User: The target is bacterial large ribosomal subunit protein uL22: MAEFKAHKHSVRMSPRKGRLVADLIRGKKVGEAVAILKNLETTCAEPILKTLNSAVANAHYQNEQNSELNVNLDALFVKSILIDGGTILKRMTPRAKGSGYKILKRTSHITIVVADCK

The starting nanobody, numbered sequentially, is: QVKLQESGGGLVQPGESLTLSCAVSVRDFSSYDLGWYRQAPGKQREMVASIILGYLEFYLDSVKGRFTVSRDNTKNTVKLQMNSLKPEDTAIYYCNASRYRDGRRYNYWGQGTQVTVSS

Backbone model:
């Protein structure tokens, strides 16, 4: 079983919301996962889809570099997807009437592994 | 029987554009991965652009931003738009269709069309 991995770090995405999306595609064939992600209205879908596409790209690239590898791209499935909490960005907004306030911007790290059949 | 026929090759000057087209004679066109490959004299055939899994486009680094691959599932055609052509793009360009059956990848090739960019 060949495996291909991709990462995307410091994504402006809530880890909690990202994990909900991750759960929808874990274990799915790549084609099904892409269809799910494209039909979601959440902003979390795009960075996850980009990461999935990168993992598939790694499989395709290795197929083109090694004629003996012969990975069946149609059989690729999402073996694992992990959403880890990243750095929280803290911002102060100036106010004309005095004190600012903090804005918290959550980030995530995405790791996707795709594999060809078993 | 799978048949691929390329068209649109020719002689152009640097900076010009050319569109290659490939007609693919199959019943289930949407199930194929499609690509364009090229081979210059004395070099190995290399992948220039491909569309896999029906949607993912890949490009050779040297052609990114200049070449665009597309497919039309209603006309069973795949096209390669080549902009800003350079002398190093001179080669025979081959259309490829592939799919997996019974754990094997089957590749079908056209006869090729010559693209020459004058130096």
């Amino acid at each position: 079983m060949a495996e291909f991995k991709a990462h995307k770090h410091s994504v402006r995405m809530s880890p909690r919301k990202g994990r909900l999306v991750a759960d929808l595609i874990r274990g799915k064939k790549v084609g099904e996962a892409v269809a799910i992600l494209k039909n979601l209205e959440t902003t979390c879908a795009e960075p996850i889809l980009k990461t999935l596409n990168s993992a598939v790209a790694n499989a395709h690239y290795q197929n083109e570099q090694n004629s003996e590898l012969n990975v069946n791209l149609d059989a690729l499935f999402v073996k694992s997807i992990l959403i880890d909490g990243g750095t929280i960005l803290k911002r102060m907004t100036p106010r004309a009437k005095g004190s600012g306030y903090k804005i918290l911007k959550r980030t995530s790290h995405i790791t996707i592994v795709v594999a060809d059949c078993k | 029987q799978v048949k691929l026929q390329e068209s649109g090759g020719g002689l152009v000057q640097p900076g010009e554009s050319l569109t290659l087209s490939c007609a693919v004679s199959v019943r289930d066109f949407s199930s194929y991965d499609l690509g364009w490959y090229r081979q210059a004299p004395g070099k190995q055939r290399e992948m220039v652009a491909s569309i896999i899994l029906g949607y993912l486009e890949f490009y050779l680094d040297s052609v990114k931003g200049r070449f665009t691959v597309s497919r039309d599932n209603t006309k069973n055609t795949v096209k390669l738009q080549m902009n800003s052509l350079k002398p190093e793009d001179t080669a025979i360009y081959y259309c490829n269709a592939s799919r997996y059956r019974d754990g094997r990848r089957y590749n079908y090739w056209g006869q090729g069309t010559q693209v020459t960019v004058s130096s």

Reply: All structures and binding effects discussed here are computed predictions, not experimental measurements.

User: In the binder's CDR2, L56 rests against target N53 and V56. What does L56→S do?

Reply: It is expected to reduce affinity. The variant has no reliably predicted pose, but serine is probably too small and polar to reproduce leucine's packing on this helix.

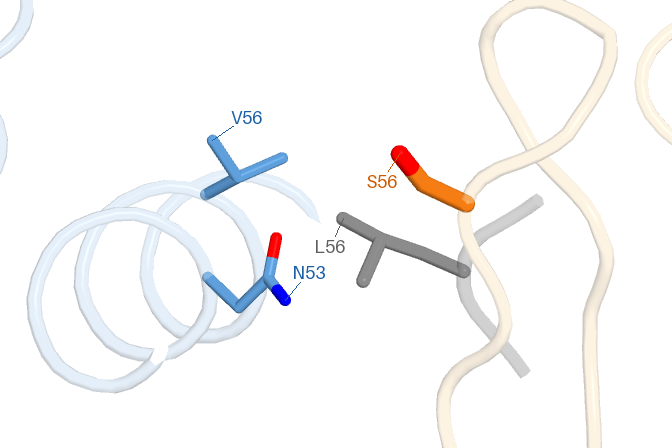
L56→S near target N53 and V56, with the old side chain gray, the new one orange and target residues blue. Here and below, any dashes link polar atoms that lie close in one sampled model; only those that persist from model to model count as bonds in the text.

User: What about L56→H, facing the same two residues?

Reply: Computed binding goes down, and the pose is uncertain. Histidine retains bulk, so its flat shape or polarity may be the difficulty.

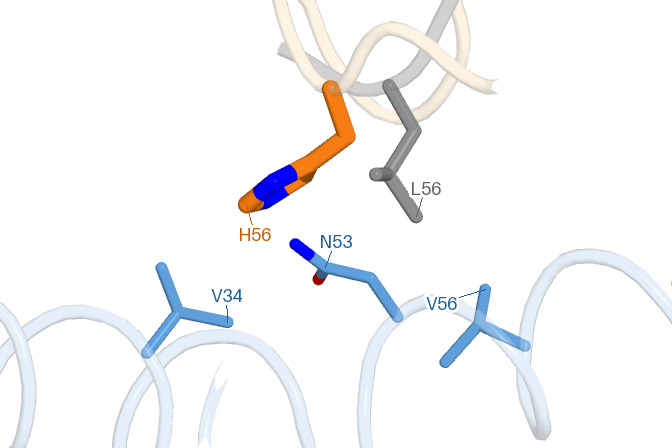
L56→H with target V34, N53 and V56.

User: Binder D33, in CDR1, lies near target D74. How does D33→N fare?

Reply: It comes out ahead in the prediction and becomes the parent, the design on which further variants are built. N33 hydrogen-bonds to D74, so a neutral amide probably relieves repulsion between two acids. Binder L53 also trades target L73 for V30, and binder Y100 gains a hydrogen bond to target N70.

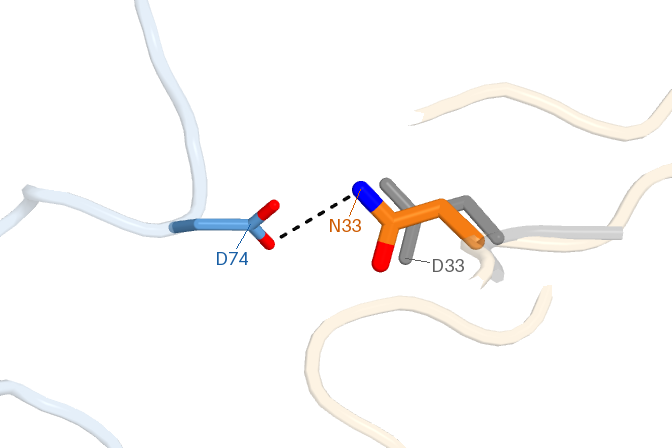
D33→N with target D74.

User: Binder L53, in CDR2, now leans on target V30. What happens with L53→F?

Reply: This replacement is expected to reduce affinity. No dependable pose emerges, though a rigid aromatic ring may fit poorly in leucine's space.

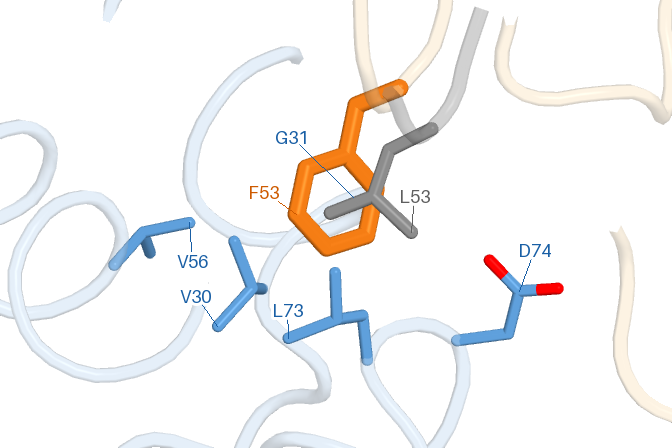
L53→F with target V30, G31, V56, L73 and D74.

User: Nearby, binder Y55 lies against target V34. And Y55→Q?

Reply: Computed binding is about the same, so the parent keeps Y55. Q55 hydrogen-bonds to target K38, perhaps offsetting the lost ring packing. Meanwhile, binder Y100 switches its hydrogen bond from target N70 to N63 and picks up L73.

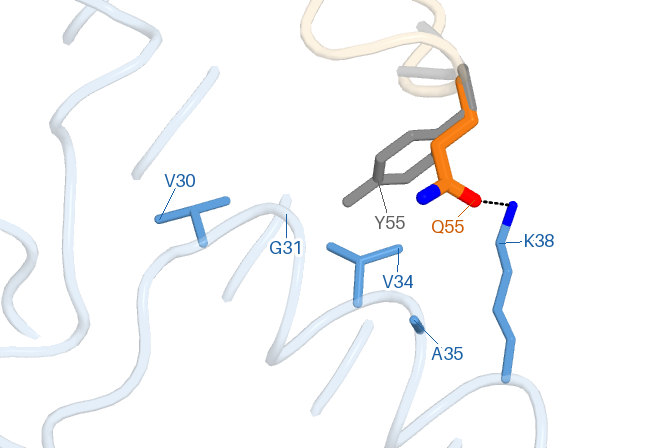
Y55→Q with target V30, G31, V34, A35 and K38.

User: Binder I52, also in CDR2, contacts target H60 and L73. What does I52→T give?

Reply: The variant comes out far behind in the prediction, without a trustworthy pose. Threonine is smaller and carries a hydroxyl, which likely undermines an important nonpolar contact.

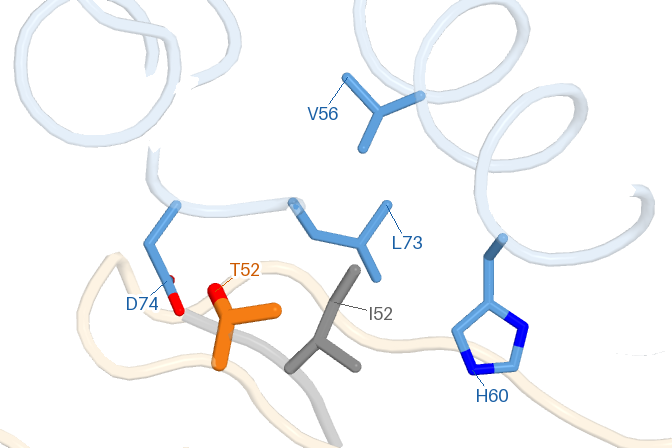
I52→T with target V56, H60, L73 and D74.

User: And I52→L, at that same contact?

Reply: Computed binding goes down. Leucine still meets target H60 and L73, but binder Y100 loses its hydrogen bond to target N70. Together, the two replacements suggest that both isoleucine's shape and its hydrophobicity matter.

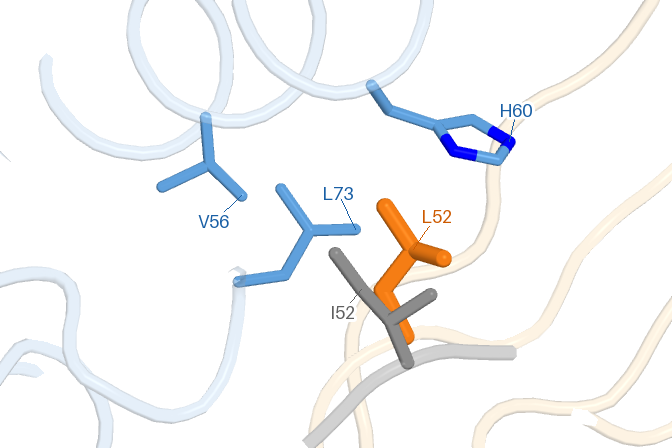
I52→L with target V56, H60 and L73.

User: S50, in the binder's CDR2, hydrogen-bonds to target H60. What about S50→L?

Reply: It is expected to reduce affinity, and its placement is unclear. Leucine cannot make that side-chain hydrogen bond and may crowd the histidine.

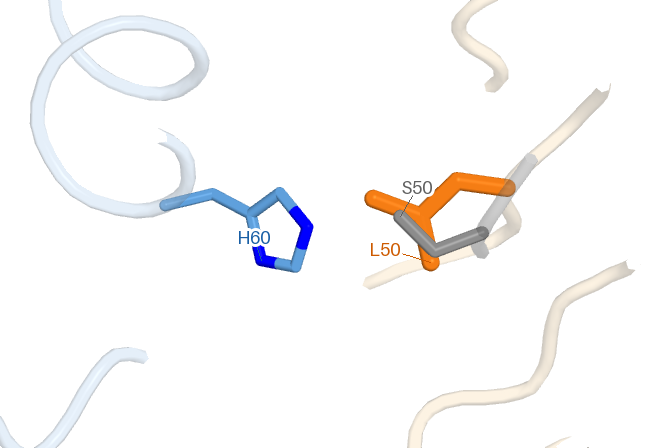
S50→L with target H60.

User: Back at binder L56, against target N53 and V56, how does L56→T do?

Reply: It falls behind the parent in the prediction. Its contacts cannot be assigned reliably, but a short, polar side chain plausibly covers the helix less well.

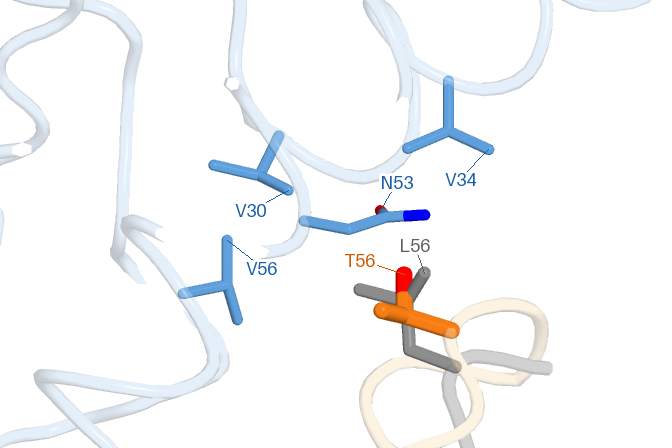
L56→T with target V30, V34, N53 and V56.

User: Binder Y106, in CDR3, has no lasting contact with the target. What follows from Y106→R?

Reply: Computed binding goes up, making this the parent. R106 has no consistent target contact either. Elsewhere, binder framework residue M47 now meets target H60 and E64, and binder Y100 hydrogen-bonds to target N63 instead of N70. The benefit may be indirect; the contacts do not show how arginine produces it.

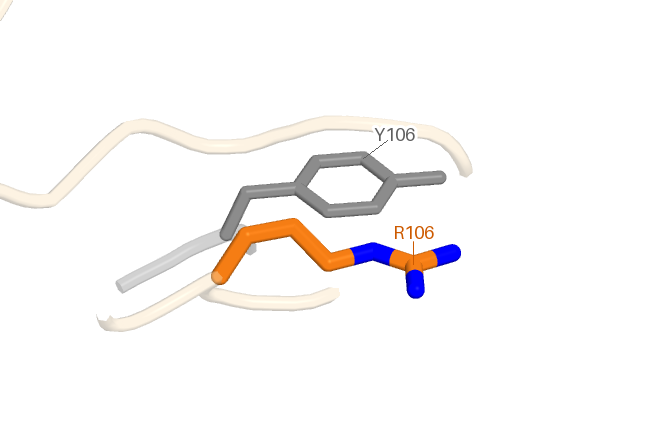
Y106→R, with no target residue close enough to draw.

User: In this parent, binder L56 still sits on target N53 and V56. What about L56→I?

Reply: The replacement is expected to reduce affinity. I56 only grazes target V30, V34 and N53. Since isoleucine is as large as leucine and also nonpolar, the position of the branch seems to matter.

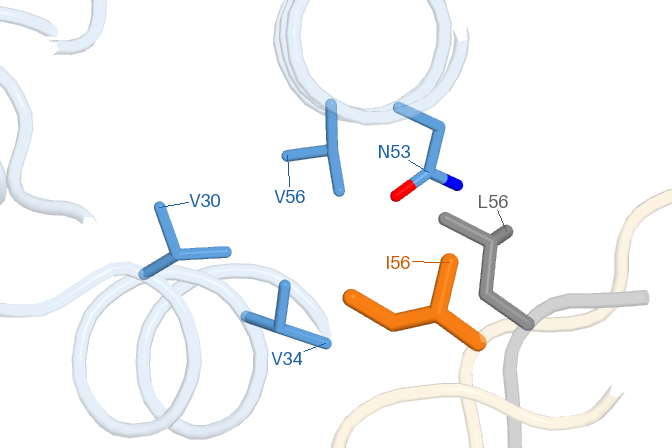
L56→I with target V30, V34, N53 and V56.

User: How does L56→S behave at that site with R106 present?

Reply: Computed binding goes down sharply. S56 merely brushes target N53, and binder Y55 loses its hydrogen bond to that residue, although binder Y100 gains one to the backbone of target N72. Leucine may therefore support its neighbor as well as supplying packing.

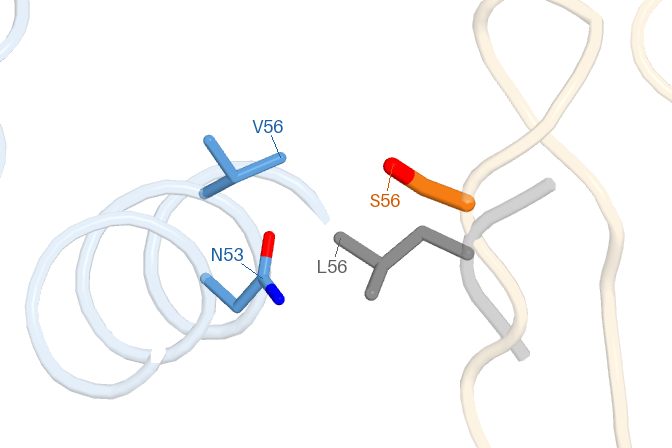
L56→S with target N53 and V56.

User: And L56→E in the same place?

Reply: It comes out far behind in the prediction, with no settled pose. Partly burying a charge against target V56 is probably costly. The parent keeps L56.

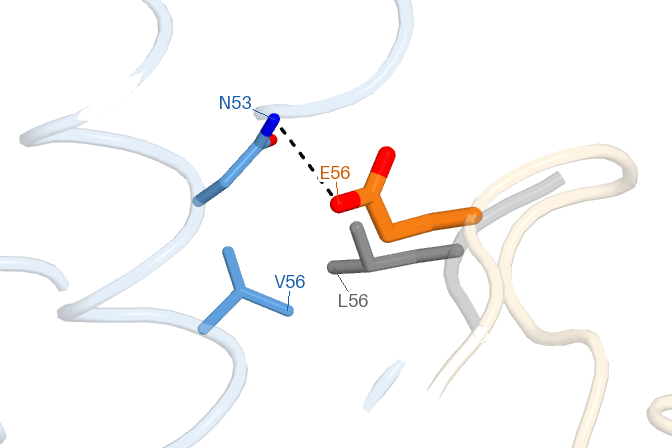
L56→E with target N53 and V56.

User: Binder Y100, in CDR3, contacts target V71, N72 and L73, and hydrogen-bonds to N63 and the V71 backbone. What does Y100→H do?

Reply: It is expected to enhance affinity and is carried forward. H100 rests against target N70 and N72, with neither hydrogen bond retained. The smaller ring may suit this polar loop, but the contacts alone do not explain the gain.

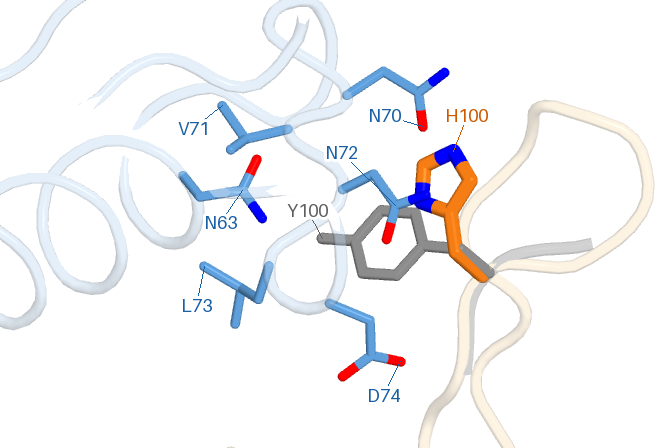
Y100→H with target N63 and N70 through D74.

User: Binder N33 now only skims target L73 and D74. What happens with N33→F?

Reply: Computed binding goes down steeply. F33 does press against both residues, but binder M47 loses target H60 and E64, and binder I52 loses target L73. The bulky ring apparently makes its own contacts at the expense of others.

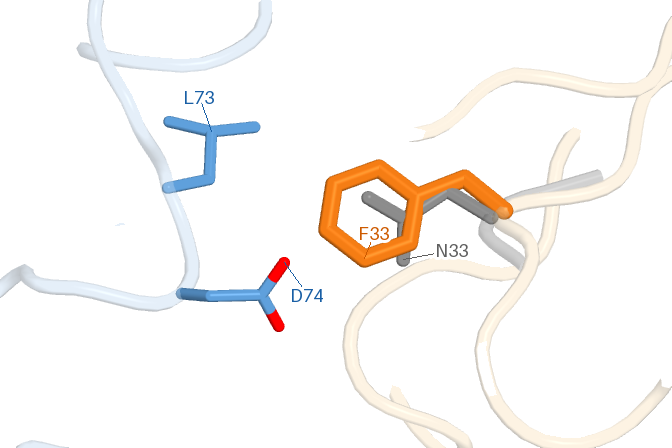
N33→F with target L73 and D74.

User: Binder R104, in CDR3, lightly touches target N70. And R104→G?

Reply: The two are roughly level in the prediction, so R104 stays. Glycine keeps the same faint contact, suggesting that the arginine side chain adds little here.

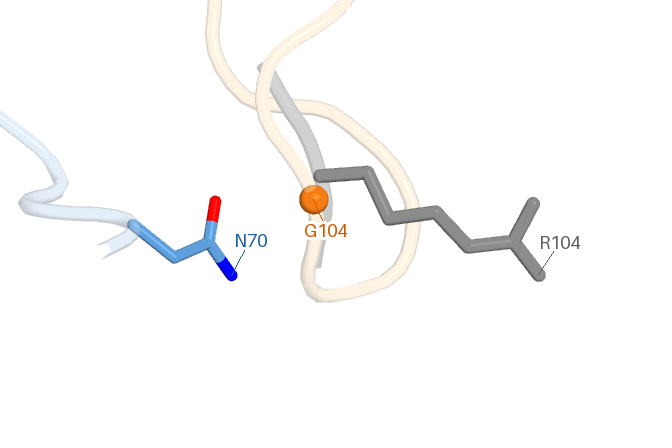
R104→G with target N70.

User: F58, in the binder's CDR2, lies on target A57 and H60. How does F58→V fare?

Reply: Computed binding goes up, and the variant becomes the parent. V58 keeps both contacts and adds target Y61. Binder M47 shifts from target H60 to Y61, and the backbone of binder Y59 hydrogen-bonds to Y61 too. A smaller side chain probably lets that target tyrosine settle closer.

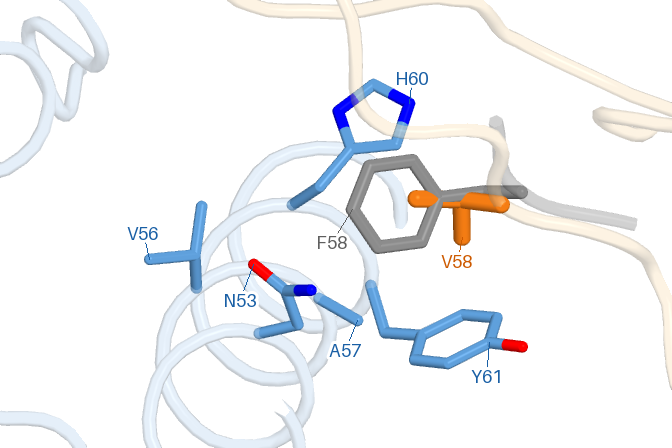
F58→V with target N53, V56, A57, H60 and Y61.

User: Binder L34, in CDR1, makes no regular target contact. What about L34→M?

Reply: Predicted affinity is essentially unchanged, and the parent keeps L34. Methionine does not engage the target either, which fits a conservative replacement outside the contact surface.

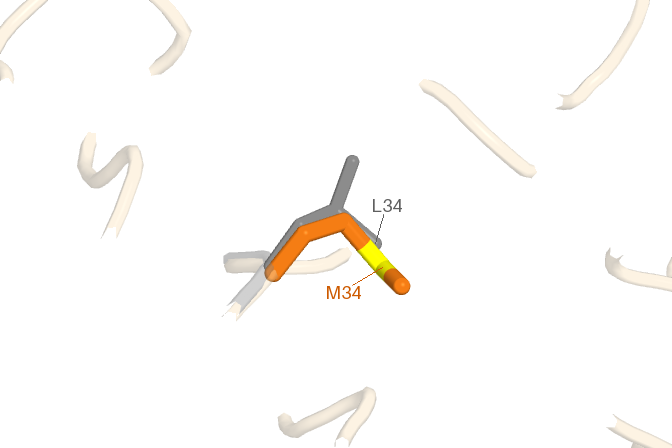
L34→M, with no target residue close enough to draw.

User: Binder Y59, in CDR2, has that backbone hydrogen bond to target Y61. What does Y59→L give?

Reply: Computed binding hardly moves, so Y59 stays. L59 has no persistent target contact, which suggests that this hydrogen bond contributes little by itself.

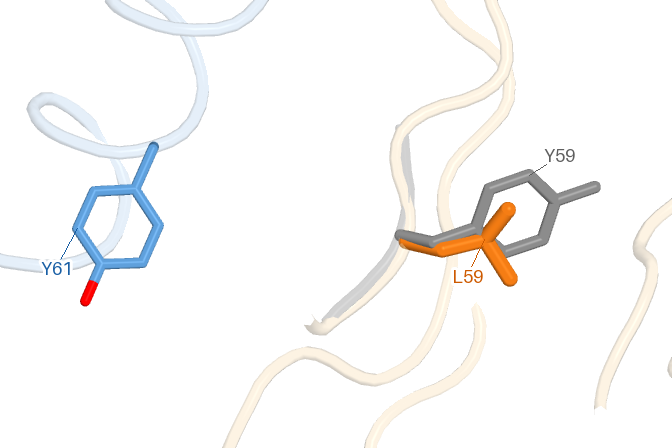
Y59→L with target Y61.

User: Which design is best overall?

Reply: The one combining D33→N, Y106→R, Y100→H and F58→V: QVKLQESGGGLVQPGESLTLSCAVSVRDFSSYNLGWYRQAPGKQREMVASIILGYLEVYLDSVKGRFTVSRDNTKNTVKLQMNSLKPEDTAIYYCNASRHRDGRRRNYWGQGTQVTVSS

It comes out far ahead of the starting nanobody in the prediction, with a confidently modelled interface.

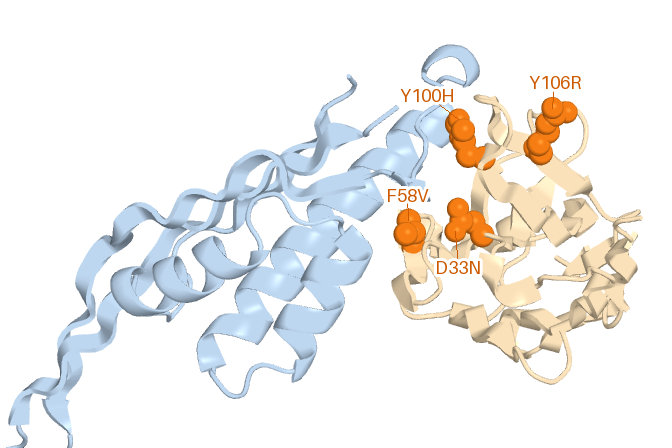
The final complex, with the target pale blue, the binder pale orange and side chains that differ from the start as orange spheres.

User: What does this target want from a binder?

Reply: The predictions favor closely fitted nonpolar side chains in CDR2, against the target's helices. Binder I52 covers target H60 and L73; L53 meets target V30, L73 and D74; and L56 sits on target N53 and V56. At binder position 58, compact valine is preferred to phenylalanine beside target A57, H60 and Y61.

Polar contacts surround this patch. Binder S50, Y55 and framework Y37 hydrogen-bond to target H60, N53 and E64, respectively. In CDR3, H100 lies against target N70 and N72, the backbones of binder G103 and R105 hydrogen-bond to target N70, and R105 forms a salt bridge with target E64. No variant tests Y37, G103 or R105. The predictions also favor a small neutral amide at binder position 33 and, for unclear reasons, arginine at 106.

On the binder, they argue against an acid or a large aromatic ring at 33, leucine at 50, phenylalanine at 53, and polar side chains at 52 or 56. At those last two positions, even exchanging leucine and isoleucine lowers computed binding, so shape appears to matter alongside hydrophobicity.